Minibinder designs against a MoaD-related protein from Thermoplasma

Target, the Thermoplasma MoaD-related protein: MRCVQMDVTVKYFAYYRERVGKDSEKIQLDQGKRISDLIDMLMARYPGIFNEKNLFVARNYRYADRGEALSDGDVVAIMPHVSGG

Starting binder: NLSKKALKEMLNEQIKLFDKVVSYSSKELRKKYEDLKKKVKKGASEDLLREANKLMIDILDEILTKGDKEAKKAAKKAENEYIKILEKYKNQ

Modelled complex:
């Protein structure tokens, strides 16, 4: 392996859960990747489901900025903004 | 990093929300909620907030998976309220 990999668990909320068809999923990334990188991967993997402007993210059960770095074992909750987010 | 005051306020808001939905959940999750309430009475912490957030997610997920129509409707409403709580405290 040329890069050290990390695993994060993505948990999908509300209509994201329904549209993706999963409660959660494990995603592998290179070390050093950020929440924004994860979002880009998910949007590519599930086109038409995620709206970047209506997306709300919690990392390890706390609100997280998209610029935050990910760590191995992180739990990332992906939520839509409610009522006109 | 939430202040001690904000941690307590957020936990109290979550308790009000738990009380609206926990009866639709399994006996196991209801017991975990009772244990959580005892810990909150002793004091607020970042670790306890993470425990509360995890438990809320587990309860909502179980109801949205296994619940009847009434329970699922209550869980969807509670999920929206939960997201609002998280958003309210995002920059504290």
């Amino acid at each position: 392996m040329r890069c050290v990999q990390m695993d994060v668990t993505v948990k999908y909320f509300a209509y994201y859960r329904e549209r993706v068809g999963k409660d959660s999923e494990k995603i592998q990334l290179d070390q050093g990747k950020r929440i924004s990188d994860l979002i880009d991967m998910l949007m590519a993997r599930y086109p038409g489901i995620f709206n970047e402007k209506n997306l709300f993210v919690a990392r390890n059960y706390r609100y997280a900025d998209r610029g935050e770095a990910l760590s191995d074992g992180d739990v990332v909750a992906i939520m839509p903004h409610v009522s006109g987010g | 990093n939430l202040s001690k005051k904000a941690l307590k306020e957020m936990l109290n808001e979550q308790i009000k929300l738990f009380d609206k939905v926990v009866s639709y959940s399994s006996k196991e999750l209801r017991k975990k909620y009772e244990d959580l309430k005892k810990k909150v009475k002793k004091g607020a912490s970042e670790d306890l907030l993470r425990e509360a957030n995890k438990l809320m997610i587990d309860i909502l997920d179980e109801i949205l998976t296994k619940g009847d129509k009434e329970a699922k409707k209550a869980a969807k409403k509670a999920e929206n309220e939960y997201i609002k709580i998280l958003e309210k405290y995002k920059n504290q």

All structures and effects on binding were computed rather than measured, with each outcome reflecting how a predicted interface was judged.

Design 1. E79F/I83V changed helix 4 of the starting binder, the first incumbent. Glu79 had lain against target Phe13 and Ala14, hydrogen-bonded to the Ala14 backbone and formed a salt bridge with Arg17. Binder Ile83 had touched target Phe56, Met79 and Val82. What the variant did to predicted binding was reduce it, and it was dropped. No reliable pose emerged. Phenylalanine cannot make glutamate's polar bonds, a possible cause, though the smaller valine may have contributed.

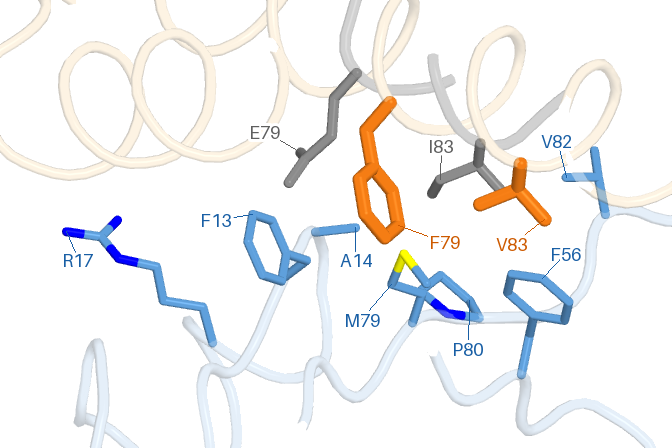
E79F/I83V near target Phe13, Arg17, Phe56 and Met79, with old side chains gray, new ones orange and target residues blue. Only one of the repeated predictions is pictured each time, with dashes for its possible hydrogen bonds; the text goes by what most predictions agree on, which may be fewer bonds.

Design 2. K76R/E79D altered two binder residues that had formed salt bridges, Lys76 with target Glu18 and Glu79 with target Arg17. The pair produced weaker predicted binding and was set aside. The binder could not be placed with confidence. Both charges were conserved, so side-chain length or shape presumably mattered.

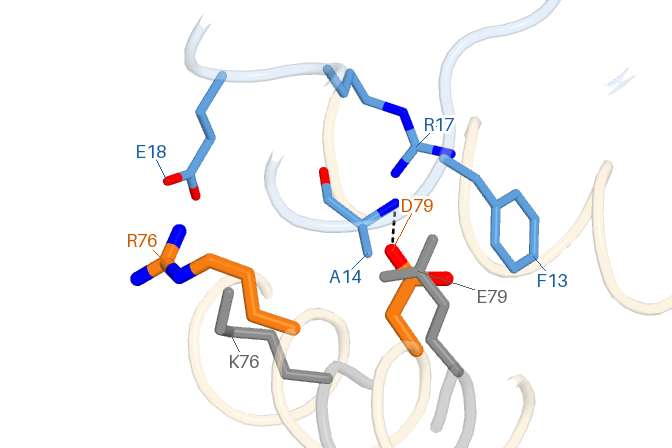
K76R/E79D with target Phe13, Ala14, Arg17 and Glu18.

Design 3. E79V/K90Y replaced binder Glu79, the partner of target Ala14 and Arg17, and the loop residue Lys90, which had rested on target Tyr63. The edits yielded a binder predicted to be looser, and neither was kept. The pose was again uncertain. Loss of Glu79, shared by all the designs so far, was the simplest explanation.

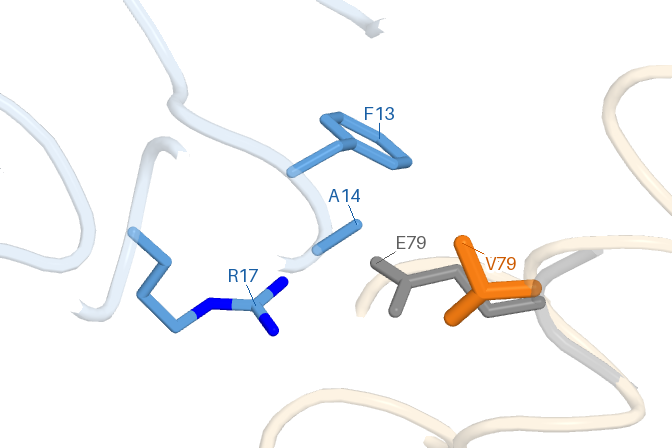
E79V laid onto the earlier design's pose, with target Phe13, Ala14 and Arg17.

Design 4. K54W/K76Y put aromatics in place of binder Lys54, which had touched target Tyr61 from helix 3, and Lys76, the partner of target Glu18. Predicted binding came out about equal to that of the incumbent, which stayed. Trp54 met target Val75, while Tyr76 only grazed target Arg17. The salt bridge to Glu18 appeared dispensable, unless new contacts offset its loss.

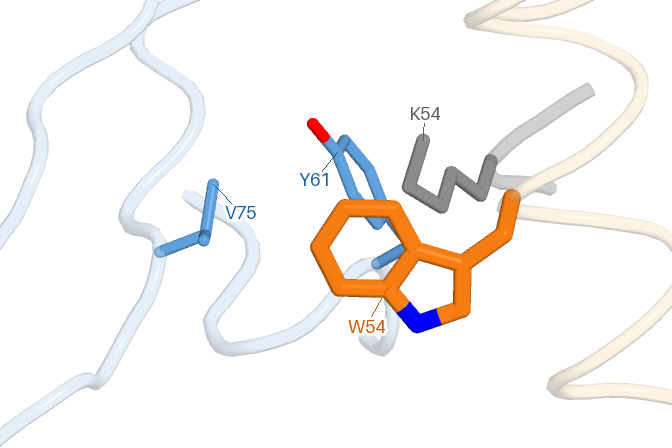
K54W with target Tyr61 and Val75.

Design 5. N53F/L60I changed binder helix 3. Asn53 had leaned on target Tyr61 and hydrogen-bonded to its backbone, whereas Leu60 had no lasting target contact. With these edits in place, the binder was predicted to far outperform the incumbent, and it took over. Phe53 reached target Asn60, Tyr61, Val75 and Ala77, and binder Glu46 gained a hydrogen bond to Tyr61. A ring covering this partly hydrophobic patch probably outweighed the lost backbone bond. Ile60 stayed clear of the target, though an indirect contribution remained possible.

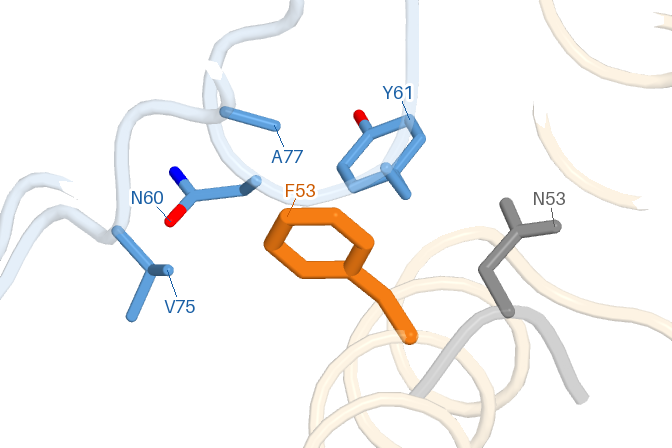
N53F with target Asn60, Tyr61, Val75 and Ala77.

Design 6. L49V/D61N also fell in helix 3. Binder Leu49 had touched target Tyr61, and binder Asp61 had formed a salt bridge with target Lys11 while close to the like-charged Asp23. The variant's effect on predicted binding was to reduce it sharply, so it was discarded. Val49 scarcely reached Tyr61, and Asn61 only brushed target Arg17 and Asp23. Lost packing and charge pairing likely cost more than any relief of repulsion returned.

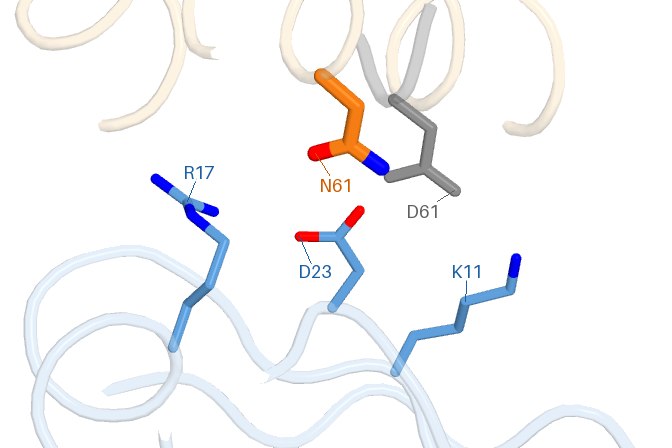
D61N with target Lys11, Arg17 and Asp23.

Design 7. F53N/K90A removed the binder's ring from the patch around target Val75 and shortened Lys90, the neighbour of target Tyr63. What this produced was weaker predicted binding, and the incumbent stood. Asn53 regained its bond to the target Tyr61 backbone but left Asn60, Val75 and Ala77 untouched. Since Ala90 still met Tyr63, the missing ring seemed the likelier cause.

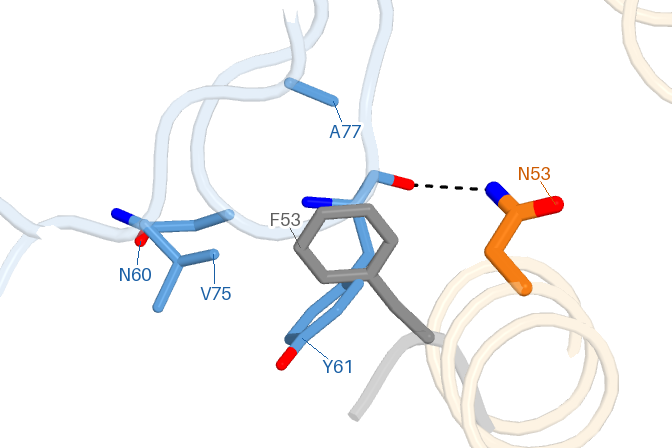
F53N with target Asn60, Tyr61, Val75 and Ala77.

Design 8. F53N/E87K joined the same reversion to a charge reversal in helix 4. Binder Glu87 had lain against target Phe56 and His81, hydrogen-bonding to His81 and the Val82 backbone. Applied to the incumbent, the edits yielded a far looser binder in the prediction and were rejected. Asn53 behaved as before, and Lys87 kept the packing without the hydrogen bonds. The steeper fall than in design 7 suggested that position 87 needed an acceptor, which lysine's side chain lacks.

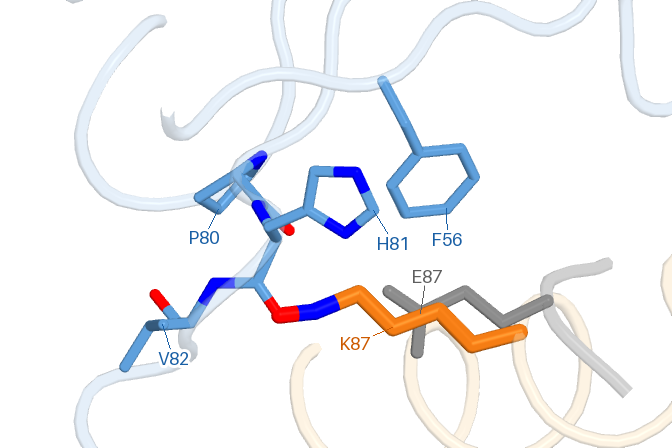
E87K with target Phe56, Pro80, His81 and Val82.

Design 9. E87Q/K90A neutralised binder Glu87, which had bonded to target His81 and Val82, and trimmed Lys90 beside target Tyr63. Computed binding came out much weaker, leaving the incumbent in place. Gln87 held the Val82 backbone but lost His81, while Ala90 still touched Tyr63. Binder Leu2 and Gln92 also let go of target Arg62. An amide may be a poorer partner for the histidine than a carboxylate.

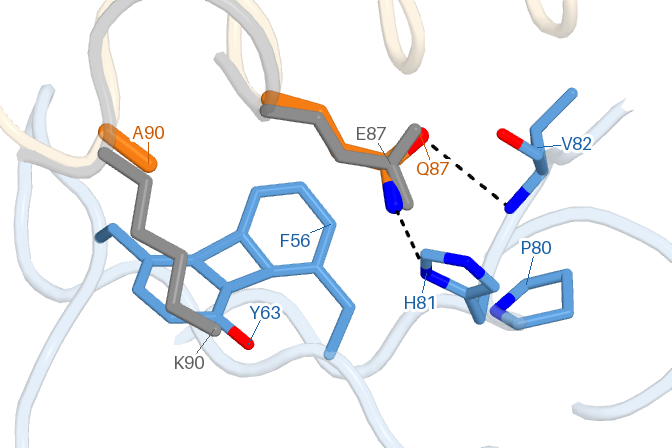
E87Q/K90A with target Phe56, Tyr63, His81 and Val82.

Design 10. F53L/E79M replaced binder Phe53, seated by target Tyr61 and Val75, and Glu79, bonded to target Ala14 and Arg17. With both in place, the binder was predicted to underperform the incumbent badly and was dropped. There was no trustworthy pose from which to read contacts. This echoed the earlier Glu79 edits, although leucine may also have covered the patch less well.

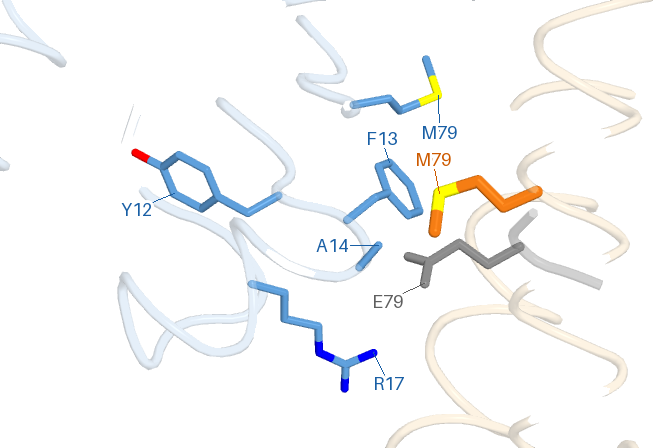
E79M with target Tyr12, Phe13, Ala14 and Arg17.

Design 11. D61V/I83V changed binder Asp61, paired with target Lys11, and Ile83, then resting on target Phe13, Met79 and Val82. What the variant did to modelled binding was reduce it greatly, and it was not kept. Val61 lay against target Asp23 with no salt bridge, and Val83 traded target Phe13 for Phe56. Either a nonpolar group amid charges or the altered packing could have been responsible.

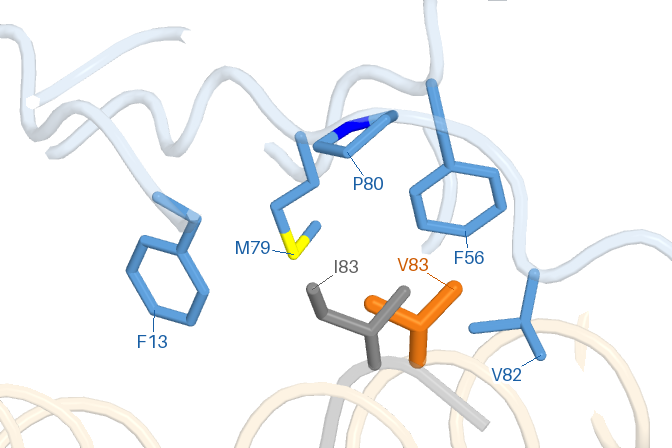
I83V with target Phe13, Phe56, Met79 and Val82.

Design 12. F53N/K76L again took the ring off target Val75 and Ala77, and replaced binder Lys76, by then only skimming target Glu18. The edits produced weaker predicted binding, so the incumbent remained. Asn53 returned to the target Tyr61 backbone, and Leu76 grazed target Arg17. With position 76 so marginal, the result again pointed to the value of Phe53.

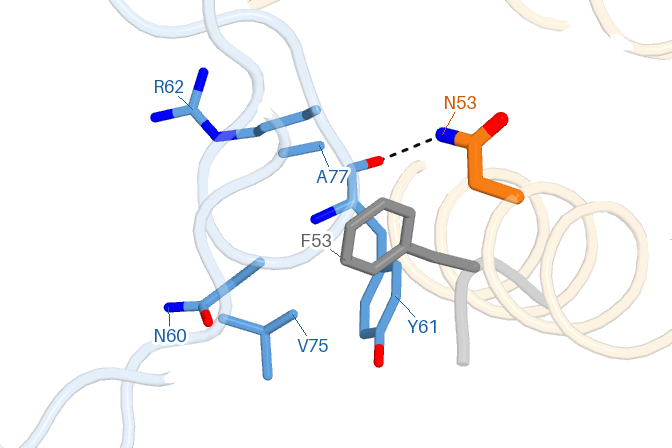
F53N with target Asn60, Tyr61, Arg62, Val75 and Ala77.

Design 13. R50Q/E87D altered binder Arg50, which had touched target Tyr61 from helix 3, and shortened Glu87, the partner of target His81 and Val82. This yielded a binder expected to be far looser, which was discarded. Gln50 still met Tyr61, but Asp87 made no persistent target contact. A carboxylate one methylene shorter apparently could not reach its partners.

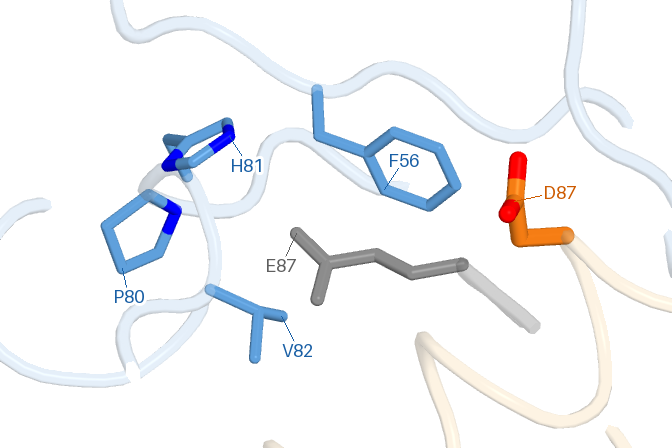
E87D with target Phe56, Pro80, His81 and Val82.

Design 14. D61N/K90W neutralised binder Asp61, opposite target Lys11, and enlarged Lys90, beside target Tyr63. Predicted binding came out far weaker than for the incumbent, which was retained. Asn61 lost steady contact, while Trp90 spread over target Phe56, Ala58 and Tyr63. The binder shifted, and its Glu46 left target Tyr61. The added aromatic contact seemingly could not make up for the lost salt bridge, and may itself have displaced the binder.

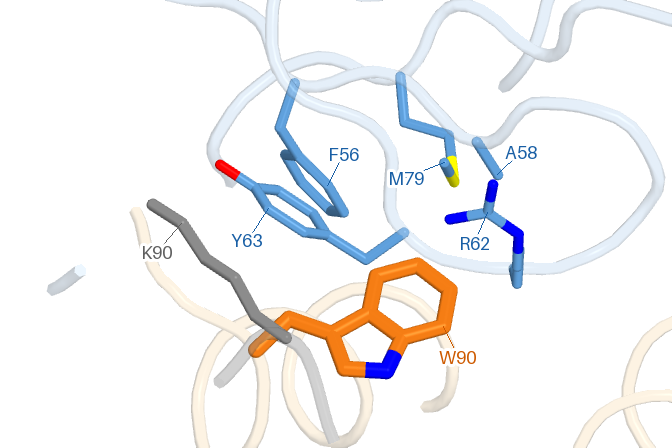
K90W with target Phe56, Ala58, Arg62 and Tyr63.

Design 15. I63V/K84E changed binder Ile63, a helix 3 residue without stable target contact, and Lys84, which had touched target Val82 from helix 4. With these edits, the binder was predicted to outperform the incumbent, and replaced it. Val63 stayed off the target and Glu84 still touched Val82, so the contacts did not explain the gain.

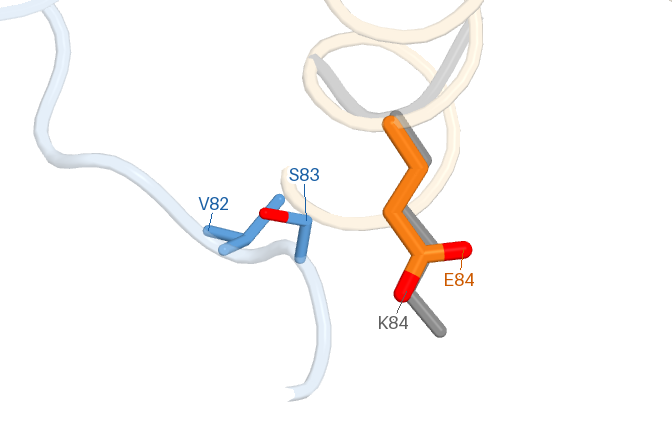
K84E with target Val82 and Ser83.

Design 16. E70D/E84A shortened two residues of binder helix 4: Glu70, with no regular target contact, and the new Glu84 against target Val82. The variant's effect on predicted binding was to improve it, making this the incumbent. Asp70 remained out of contact and Ala84 hardly reached Val82. Position 84 seemed not to need a long side chain, but the contacts gave no reason for the improvement.

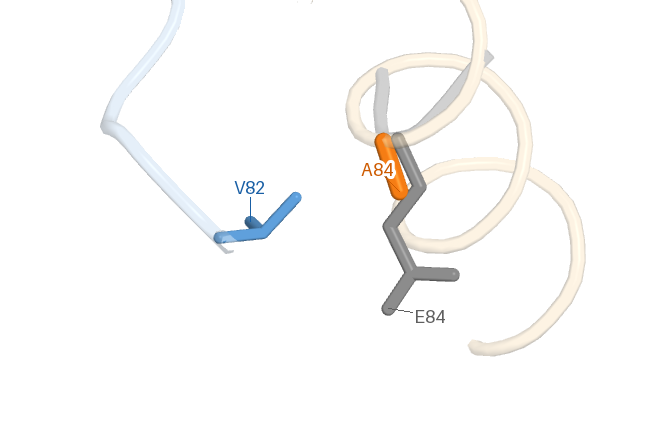
E84A with target Val82.

Design 17. I57M/E87Q replaced binder Ile57, lying on target Lys11 and Phe13 from helix 3, and Glu87, then hydrogen-bonded to target His81 and the backbones of Val82 and Ser83. What the pair produced was much weaker predicted binding, and it was dropped. Met57 kept the same neighbours, whereas Gln87 lost the bonds to His81 and Ser83. As in design 9, the missing carboxylate was the likelier cause.

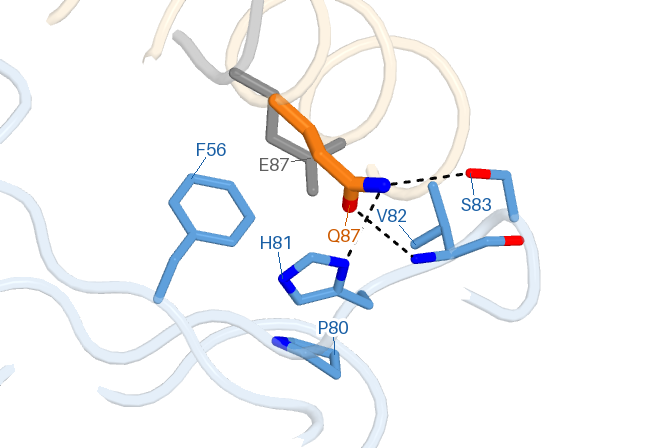
E87Q with target Phe56, His81, Val82 and Ser83.

Design 16 was the best overall, predicted to bind far better than the start and modelled with a confident interface. Its net edits were N53F/L60I/I63V/E70D/K84A.

Final binder: NLSKKALKEMLNEQIKLFDKVVSYSSKELRKKYEDLKKKVKKGASEDLLREAFKLMIDIIDEVLTKGDKDAKKAAKKAENEYIAILEKYKNQ

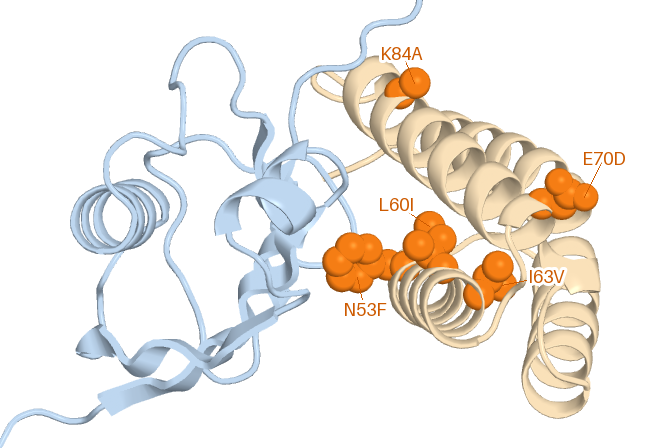
The whole final complex, with the target pale blue, the binder pale orange and side chains that differ from the start as orange spheres.

Because edits always came in pairs, the preferences at single positions remained inferences. The predictions favored an interface carried by binder helices 3 and 4, with an aromatic Phe53 over target Asn60, Tyr61, Val75 and Ala77. They also favored acidic anchors on the binder: Asp61 for target Lys11, Glu79 for target Arg17 and the Ala14 backbone, and Glu87 for target His81 and the adjoining backbone. Between these, binder Ile57, Tyr82, Ile83 and Leu86 supplied hydrophobic cover for the target's Phe13, Phe56, Met79 and Val82. Binder positions 54, 76 and 84 appeared more tolerant. The edits to avoid, by these predictions, were removing an anchor's negative charge, shortening either anchoring glutamate and giving up the ring at 53. Less certainly, they also disfavored shrinking binder Leu49 or Ile83 and placing a bulky aromatic at 90.